# Reshaping a minibinder against a thioredoxin-like protein

The target is a thioredoxin-like protein from Flavobacteriaceae, or possibly one domain of it. Its binding site spans the N-terminal segment, several strands and the neighboring helices, mixing hydrophobic side chains with charged ones.

Target sequence: MSKFGELIDLKIPVLLDFYADWNEQSNTMHAVLRDVAAALGDKGKVIKIDVDKNKELAQALRVKGLPTLMIYKKGEMVWRQSGEQDANTLIGILKEYV

Starting 91-residue minibinder: SGEYEDVNDDPESKALLIYVLLSALSDQLDKKGFEEEDKERIRRILARKARRIIRLLRSGKLKLKFSEIMKILFKLYRRLVREVERRYGLQ

Folding the sequences together gives this model.
């Protein structure tokens, strides 16, 4: 846990999805993430981040390819992957951190 | 949800993204070869600013988008790093 851990009180896993409207592959994740959110309910959280509106965050995390997916648990990045993923894979990974 | 959003508007989503940003910047800071005391000062100033922003978001007194908050914090980070680099003669 970094020195900033006191800033958050979120104990469930959070999936970050970095996307852009102009990127076809990141658009395919829309339906996948809907299914992931539905399967997790209140035991996990999905946040979608438009890289064009959040360039500094994308730069700080060195986001290059889209989509880029990251899972955070208790303030730590526990998983990161560039490229498309299916819902069952993401649900399986997220449930390990519930 | 079935549509993309810039950032969730709720204060807890913003707080998480602020935390993610600061953690990434702290990792970058570790790579700059500064003395620990300079790095710790930068982290402390960033944490204090972020804590105040989050408190205002949670109370409803601040209505900024995360992208606006990110620009404030990133600009502060760059200024603090530049001040330390200037003392080291690195510019």
């Amino acid at each position: 846990m970094s020195k900033f851990g006191e800033l958050i009180d979120l104990k469930i896993p959070v999936l970050l999805d970095f996307y852009a409207d102009w990127n076809e592959q990141s658009n395919t994740m829309h339906a996948v993430l809907r299914d992931v959110a539905a399967a997790l309910g209140d035991k996990g959280k999905v946040i979608k981040i438009d890289v064009d509106k959040n360039k500094e965050l994308a730069q700080a995390l060195r986001v290059k390819g889209l989509p880029t997916l990251m899972i955070y648990k208790k303030g730590e990045m526990v998983w990161r992957q560039s490229g498309e993923q299916d819902a069952n894979t993401l649900i399986g990974i997220l449930k390990e951190y519930v | 949800s079935g549509e993309y959003e810039d950032v969730n508007d709720d204060p807890e989503s913003k707080a998480l993204l602020i935390y993610v940003l600061l953690s990434a910047l702290s990792d970058q800071l570790d790579k700059k070869g500064f003395e620990e005391e300079d790095k710790e000062r930068i982290r402390r100033i960033l944490a204090r600013k972020a804590r105040r922003i989050i408190r205002l978001l949670r109370s409803g007194k601040l209505k900024l988008k995360f992208s606006e908050i990110m620009k404030i914090l990133f600009k502060l980070y760059r200024r603090l790093v530049r001040e330390v680099e200037r003392r080291y003669g690195l510019q």

All structures and binding effects described here are computed predictions, not measurements.

## Trial 1: V20W

V20W appears to impair predicted binding severely. In the starting design, this valine on binder helix 1 nestles against target L16, L61 and Y72. With tryptophan, the binder cannot be placed reliably, suggesting that the ring is too large for that hydrophobic patch. The starting design remains the current lead.

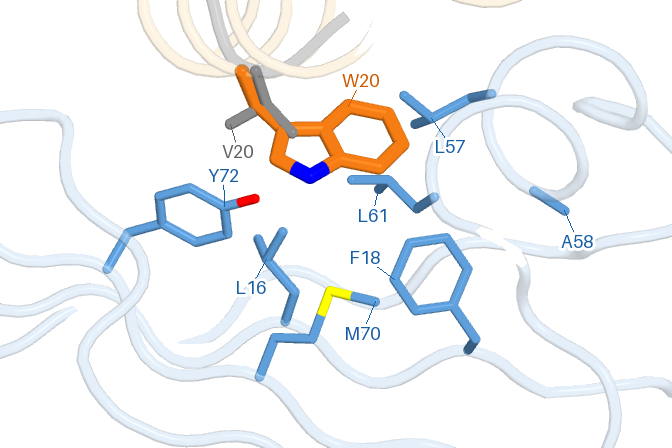
V20W overlaid on the earlier pose near target L16, L61 and Y72, with the old side chain gray, the new one orange and target residues blue. The close-ups each come from a single predicted structure, whose polar contacts are dashed; the text follows the consensus of the predictions, so the two can differ.

## Trial 2: E3K/S23E

With E3K/S23E, the binder likely ranks above the current lead, and both changes carry forward. Binder loop position 3 only grazes the target either way. On helix 1, serine 23 made little contact, whereas glutamate hydrogen-bonds to target S2 and the backbone of K3 and F4, a natural role for a carboxylate.

Elsewhere, binder Y4 gains hydrogen bonds to target D17 and H30, and binder E5 forms a salt bridge with target K45. Neither change can take sole credit.

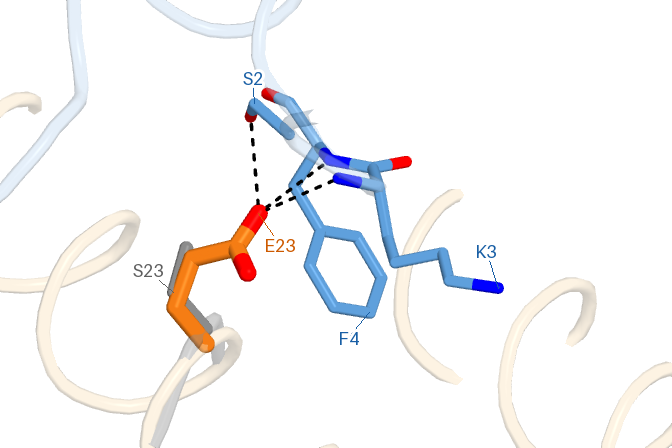
S23E beside target S2, K3 and F4.

## Trial 3: E5D/M70Y

Predicted binding after E5D/M70Y falls far below the current lead's. The shorter aspartate in the binder's loop loses the salt bridge to target K45 but keeps its backbone pairing. On helix 3, methionine lay against target N54, E56 and L57; tyrosine loses N54 and adds a hydrogen bond to E56. A rigid ring may fit poorly here, though either change could be responsible.

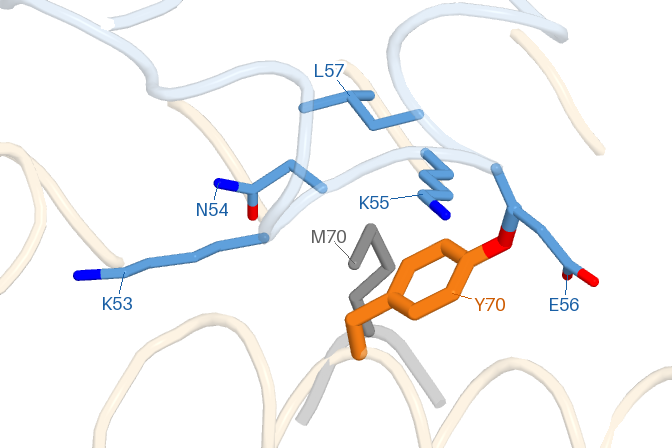
M70Y beside target K53 through L57.

## Trial 4: E23N

In the model, E23N probably leaves recognition of the target intact. Asparagine still touches target F4 but gives up the hydrogen bonds to S2 and the nearby backbone. Those bonds may be dispensable, or a new salt bridge from binder D30 to target K3 may compensate. The current lead keeps E23.

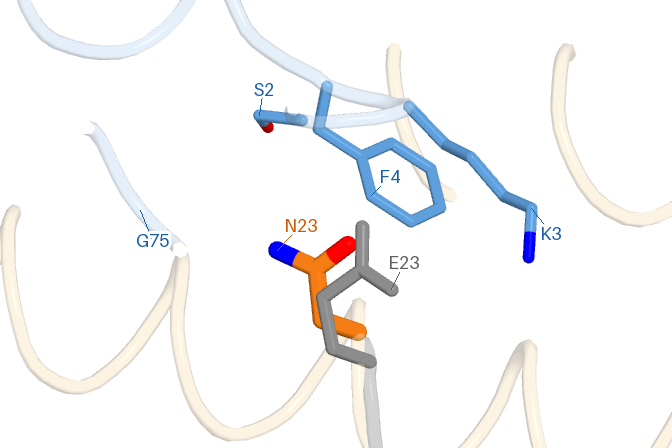
E23N near target S2, K3, F4 and G75.

## Trial 5: Q28F

Set against the current lead, Q28F shows about the same computed binding. The helix 1 glutamine scarcely reaches target A60, while phenylalanine rests against it. Covering such a small side chain seems to add little, and Q28 stays.

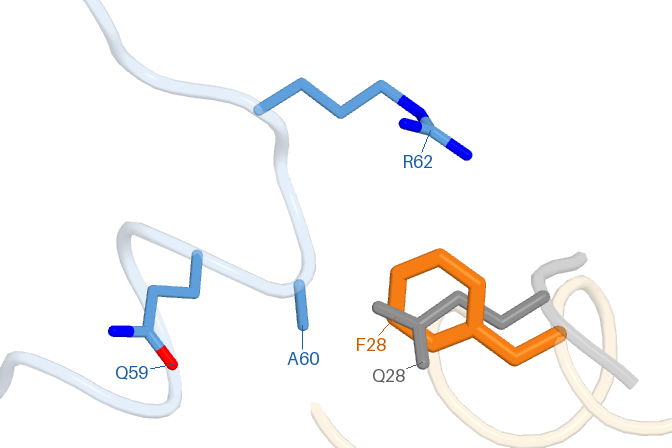
Q28F near target Q59, A60 and R62.

## Trial 6: M70K

M70K likely loses heavily to the current lead on predicted binding. Lysine hydrogen-bonds to target N54 and the K53 backbone but gives up methionine's packing against N54, E56 and L57. This single change suggests that polar bonds cannot replace a flexible, nonpolar side chain fitted to this surface.

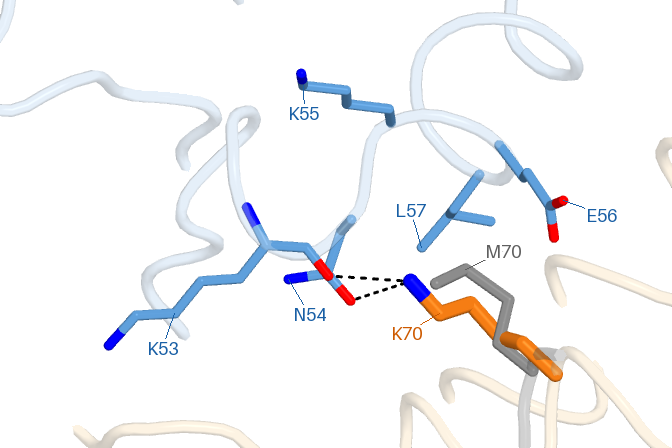
M70K alongside target K53 through L57.

## Trial 7: Q28S/R43Q

Modeled together, Q28S/R43Q appear to leave binding unaffected, and neither is kept. Serine 28 makes no lasting contact. On binder helix 2, glutamine 43 stays against target F4 and removes a positive charge near target K3. Any relief from repulsion may be small, or offset by binder E23 losing its bonds to the target backbone.

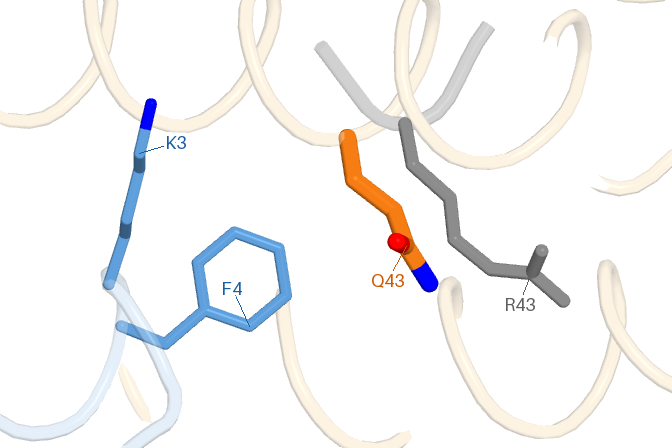
R43Q beside target K3 and F4.

## Trial 8: E23Q

With E23Q, the binder is expected to rank alongside the current lead, which stays unchanged. Like asparagine, glutamine retains contact with target F4 without glutamate's hydrogen bonds. The negative charge therefore looks optional.

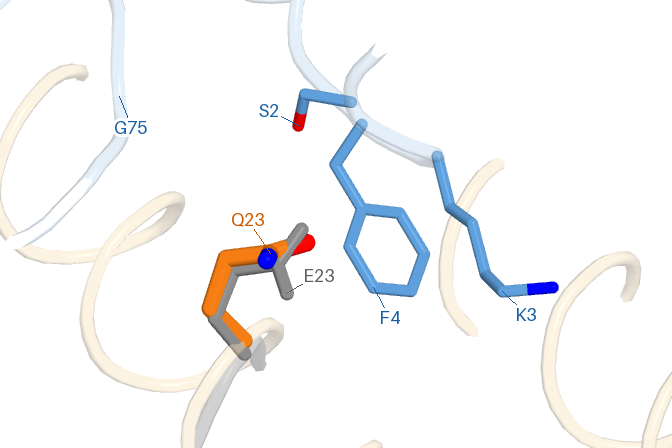
E23Q near target S2, K3, F4 and G75.

## Trial 9: Y19V

Y19V moves modeled binding upward, and this variant becomes the current lead. The helix 1 tyrosine spread across target S2, F4, G5, I8 and G75, hydrogen-bonding to S2 and the G75 backbone. Valine instead meets the hydrophobic side chains of target F4, L7 and I8. An aliphatic residue plausibly suits this cluster better than a long ring with a polar tip.

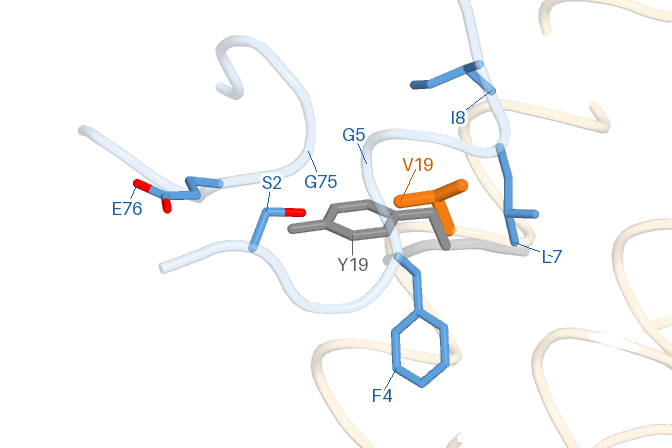
Y19V among target S2, F4, L7, I8 and G75.

## Trial 10: E23P

According to the model, E23P probably impairs recognition of the target. Proline touches target F4 and loses glutamate's hydrogen bonds, but so did the tolerated amides. A likelier cause is that proline distorts helix 1, consistent with binder V19 losing target L7 and binder A24 losing target L61.

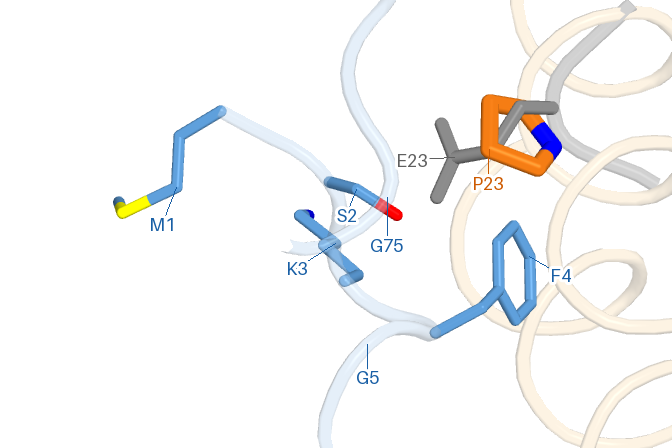
E23P near target M1 through G5, and G75.

## Trial 11: E5M/E23Y

Compared with the current lead, E5M/E23Y is indistinguishable in predicted binding and is not kept. Methionine trades the salt bridge with target K45 for packing, while preserving backbone bonds to V46 and K48. Tyrosine lies against target F4, G75 and E76 and hydrogen-bonds to the F4 and G5 backbone. Both positions seem adaptable, although opposing effects could cancel.

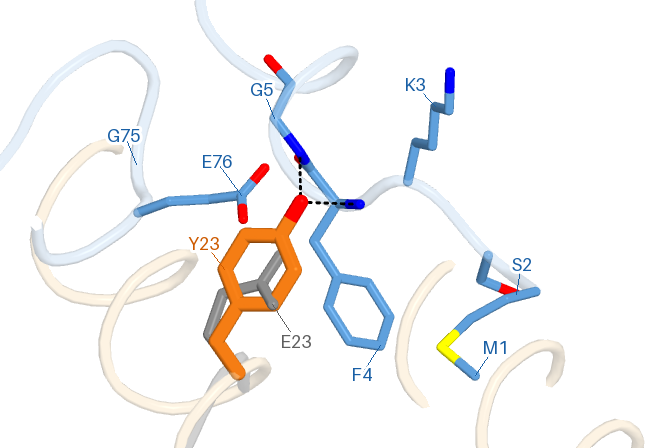
E23Y near target F4, G5, G75 and E76.

## Trial 12: S13N

S13N likely beats the current lead on computed binding and carries forward. The helix 1 serine only brushed target K45 and I47 in that design; asparagine hydrogen-bonds to K45 and sits against I47. Its extra reach may help seat the whole region, since binder V7 gains backbone pairing with target K48 and binder L16 picks up target I8 and L10.

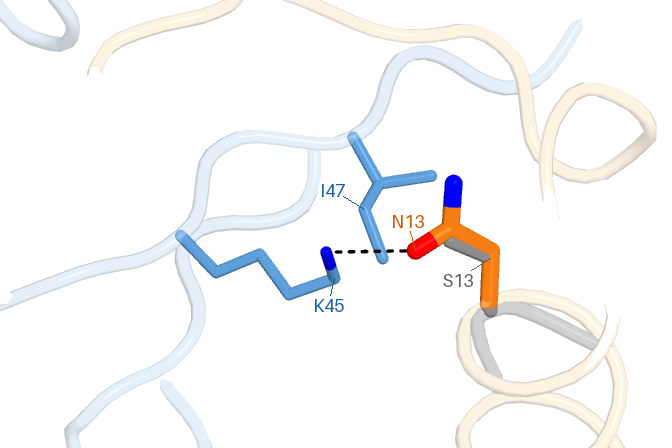
S13N beside target K45 and I47.

## Trial 13: E5L/N13D

E5L/N13D appears to weaken modeled binding, so the current lead stands. Aspartate 13 forms a salt bridge with target K45 and still touches I47. Leucine 5 loses glutamate's bridge to target K45 and its backbone bond to V46, while binder L16 loses target I8, L10 and K45. Those losses may explain the drop, but it cannot be assigned to either change alone.

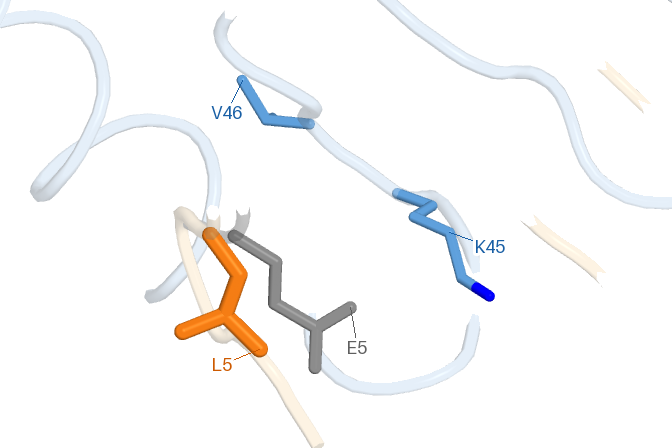
E5L beside target K45 and V46.

## Trial 14: V19L

With V19L, the binder is predicted to rank level with the current lead. Leucine keeps target F4 and I8 while exchanging L7 for G75. Either aliphatic side chain seems to serve, and V19 stays.

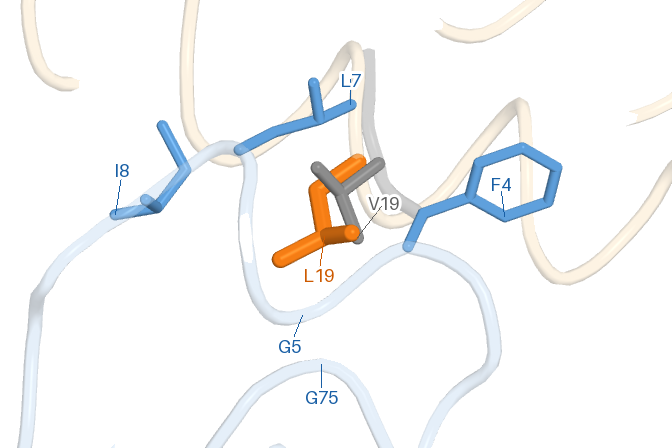
V19L among target F4, G5, L7, I8 and G75.

## Trial 15: E5W

After E5W, computed binding moves neither up nor down, and E5 stays. Tryptophan gives up the salt bridge but lies along target K45, V46 and I47, with the backbone bonds to V46 and K48 intact. As with methionine, packing may stand in for charge pairing.

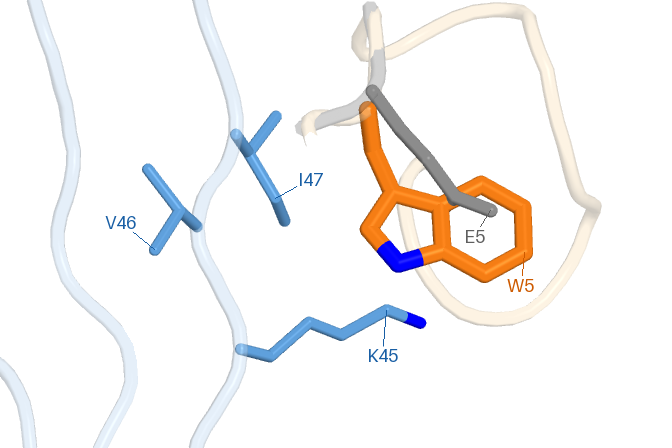
E5W alongside target K45, V46 and I47.

## Trial 16: R43Y/K71N

In the model, R43Y/K71N probably leaves recognition as it was, and neither change is kept. Tyrosine 43 maintains contact with target K3 and F4 without arginine's charge, again suggesting that the repulsion costs little. On binder helix 3, position 71 hardly reaches target E56 with either side chain.

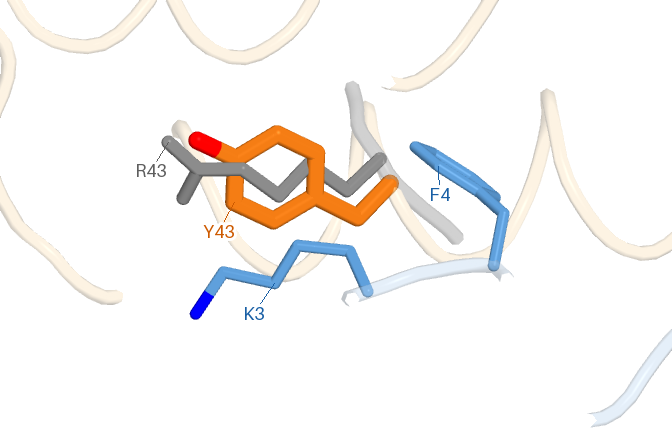
R43Y beside target K3 and F4.

## The final design: E3K/S13N/Y19V/S23E

The best design overall ranks far above the start in predicted binding, and its interface is modeled with confidence.

Final sequence: SGKYEDVNDDPENKALLIVVLLEALSDQLDKKGFEEEDKERIRRILARKARRIIRLLRSGKLKLKFSEIMKILFKLYRRLVREVERRYGLQ

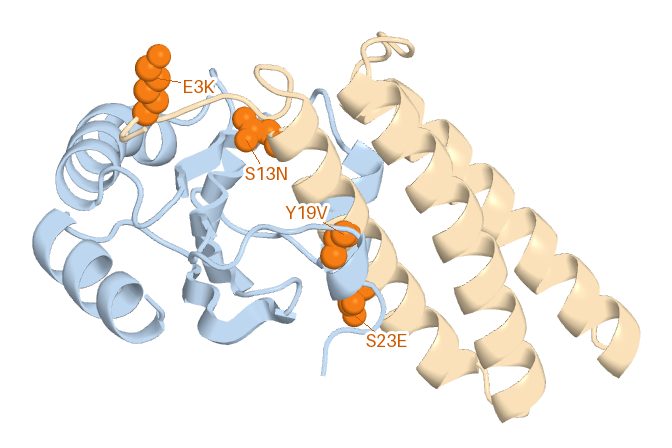
The final complex, with the target pale blue, the binder pale orange and side chains that differ from the start as orange spheres.

## What this target wants from a binder

The predictions favor a closely fitted hydrophobic center. Binder V20 suits target L16, L61 and Y72, while valine or leucine at binder position 19 suits target F4 and I8. Flexible binder M70 covers target N54, E56 and L57. Binder Y4, L16, L17, L21 and F66 add packing, though none was varied.

Around that center, they favor asparagine at binder position 13, reaching target K45 and I47, and a binder loop whose backbone pairs with target V46 and K48. Binder position 5 does comparably with glutamate, tryptophan or, in a paired change, methionine, all of which engage target K45. Binder position 23 accepts glutamate or either amide against target F4. The changes tried at binder positions 28, 43 and 71 make little difference.

The predictions argue against tryptophan at binder position 20, lysine at 70, proline at 23 and tyrosine at 19, as well as the pairs E5D/M70Y and E5L/N13D. At the hydrophobic patches, they favor nonpolar fit over added hydrogen bonds.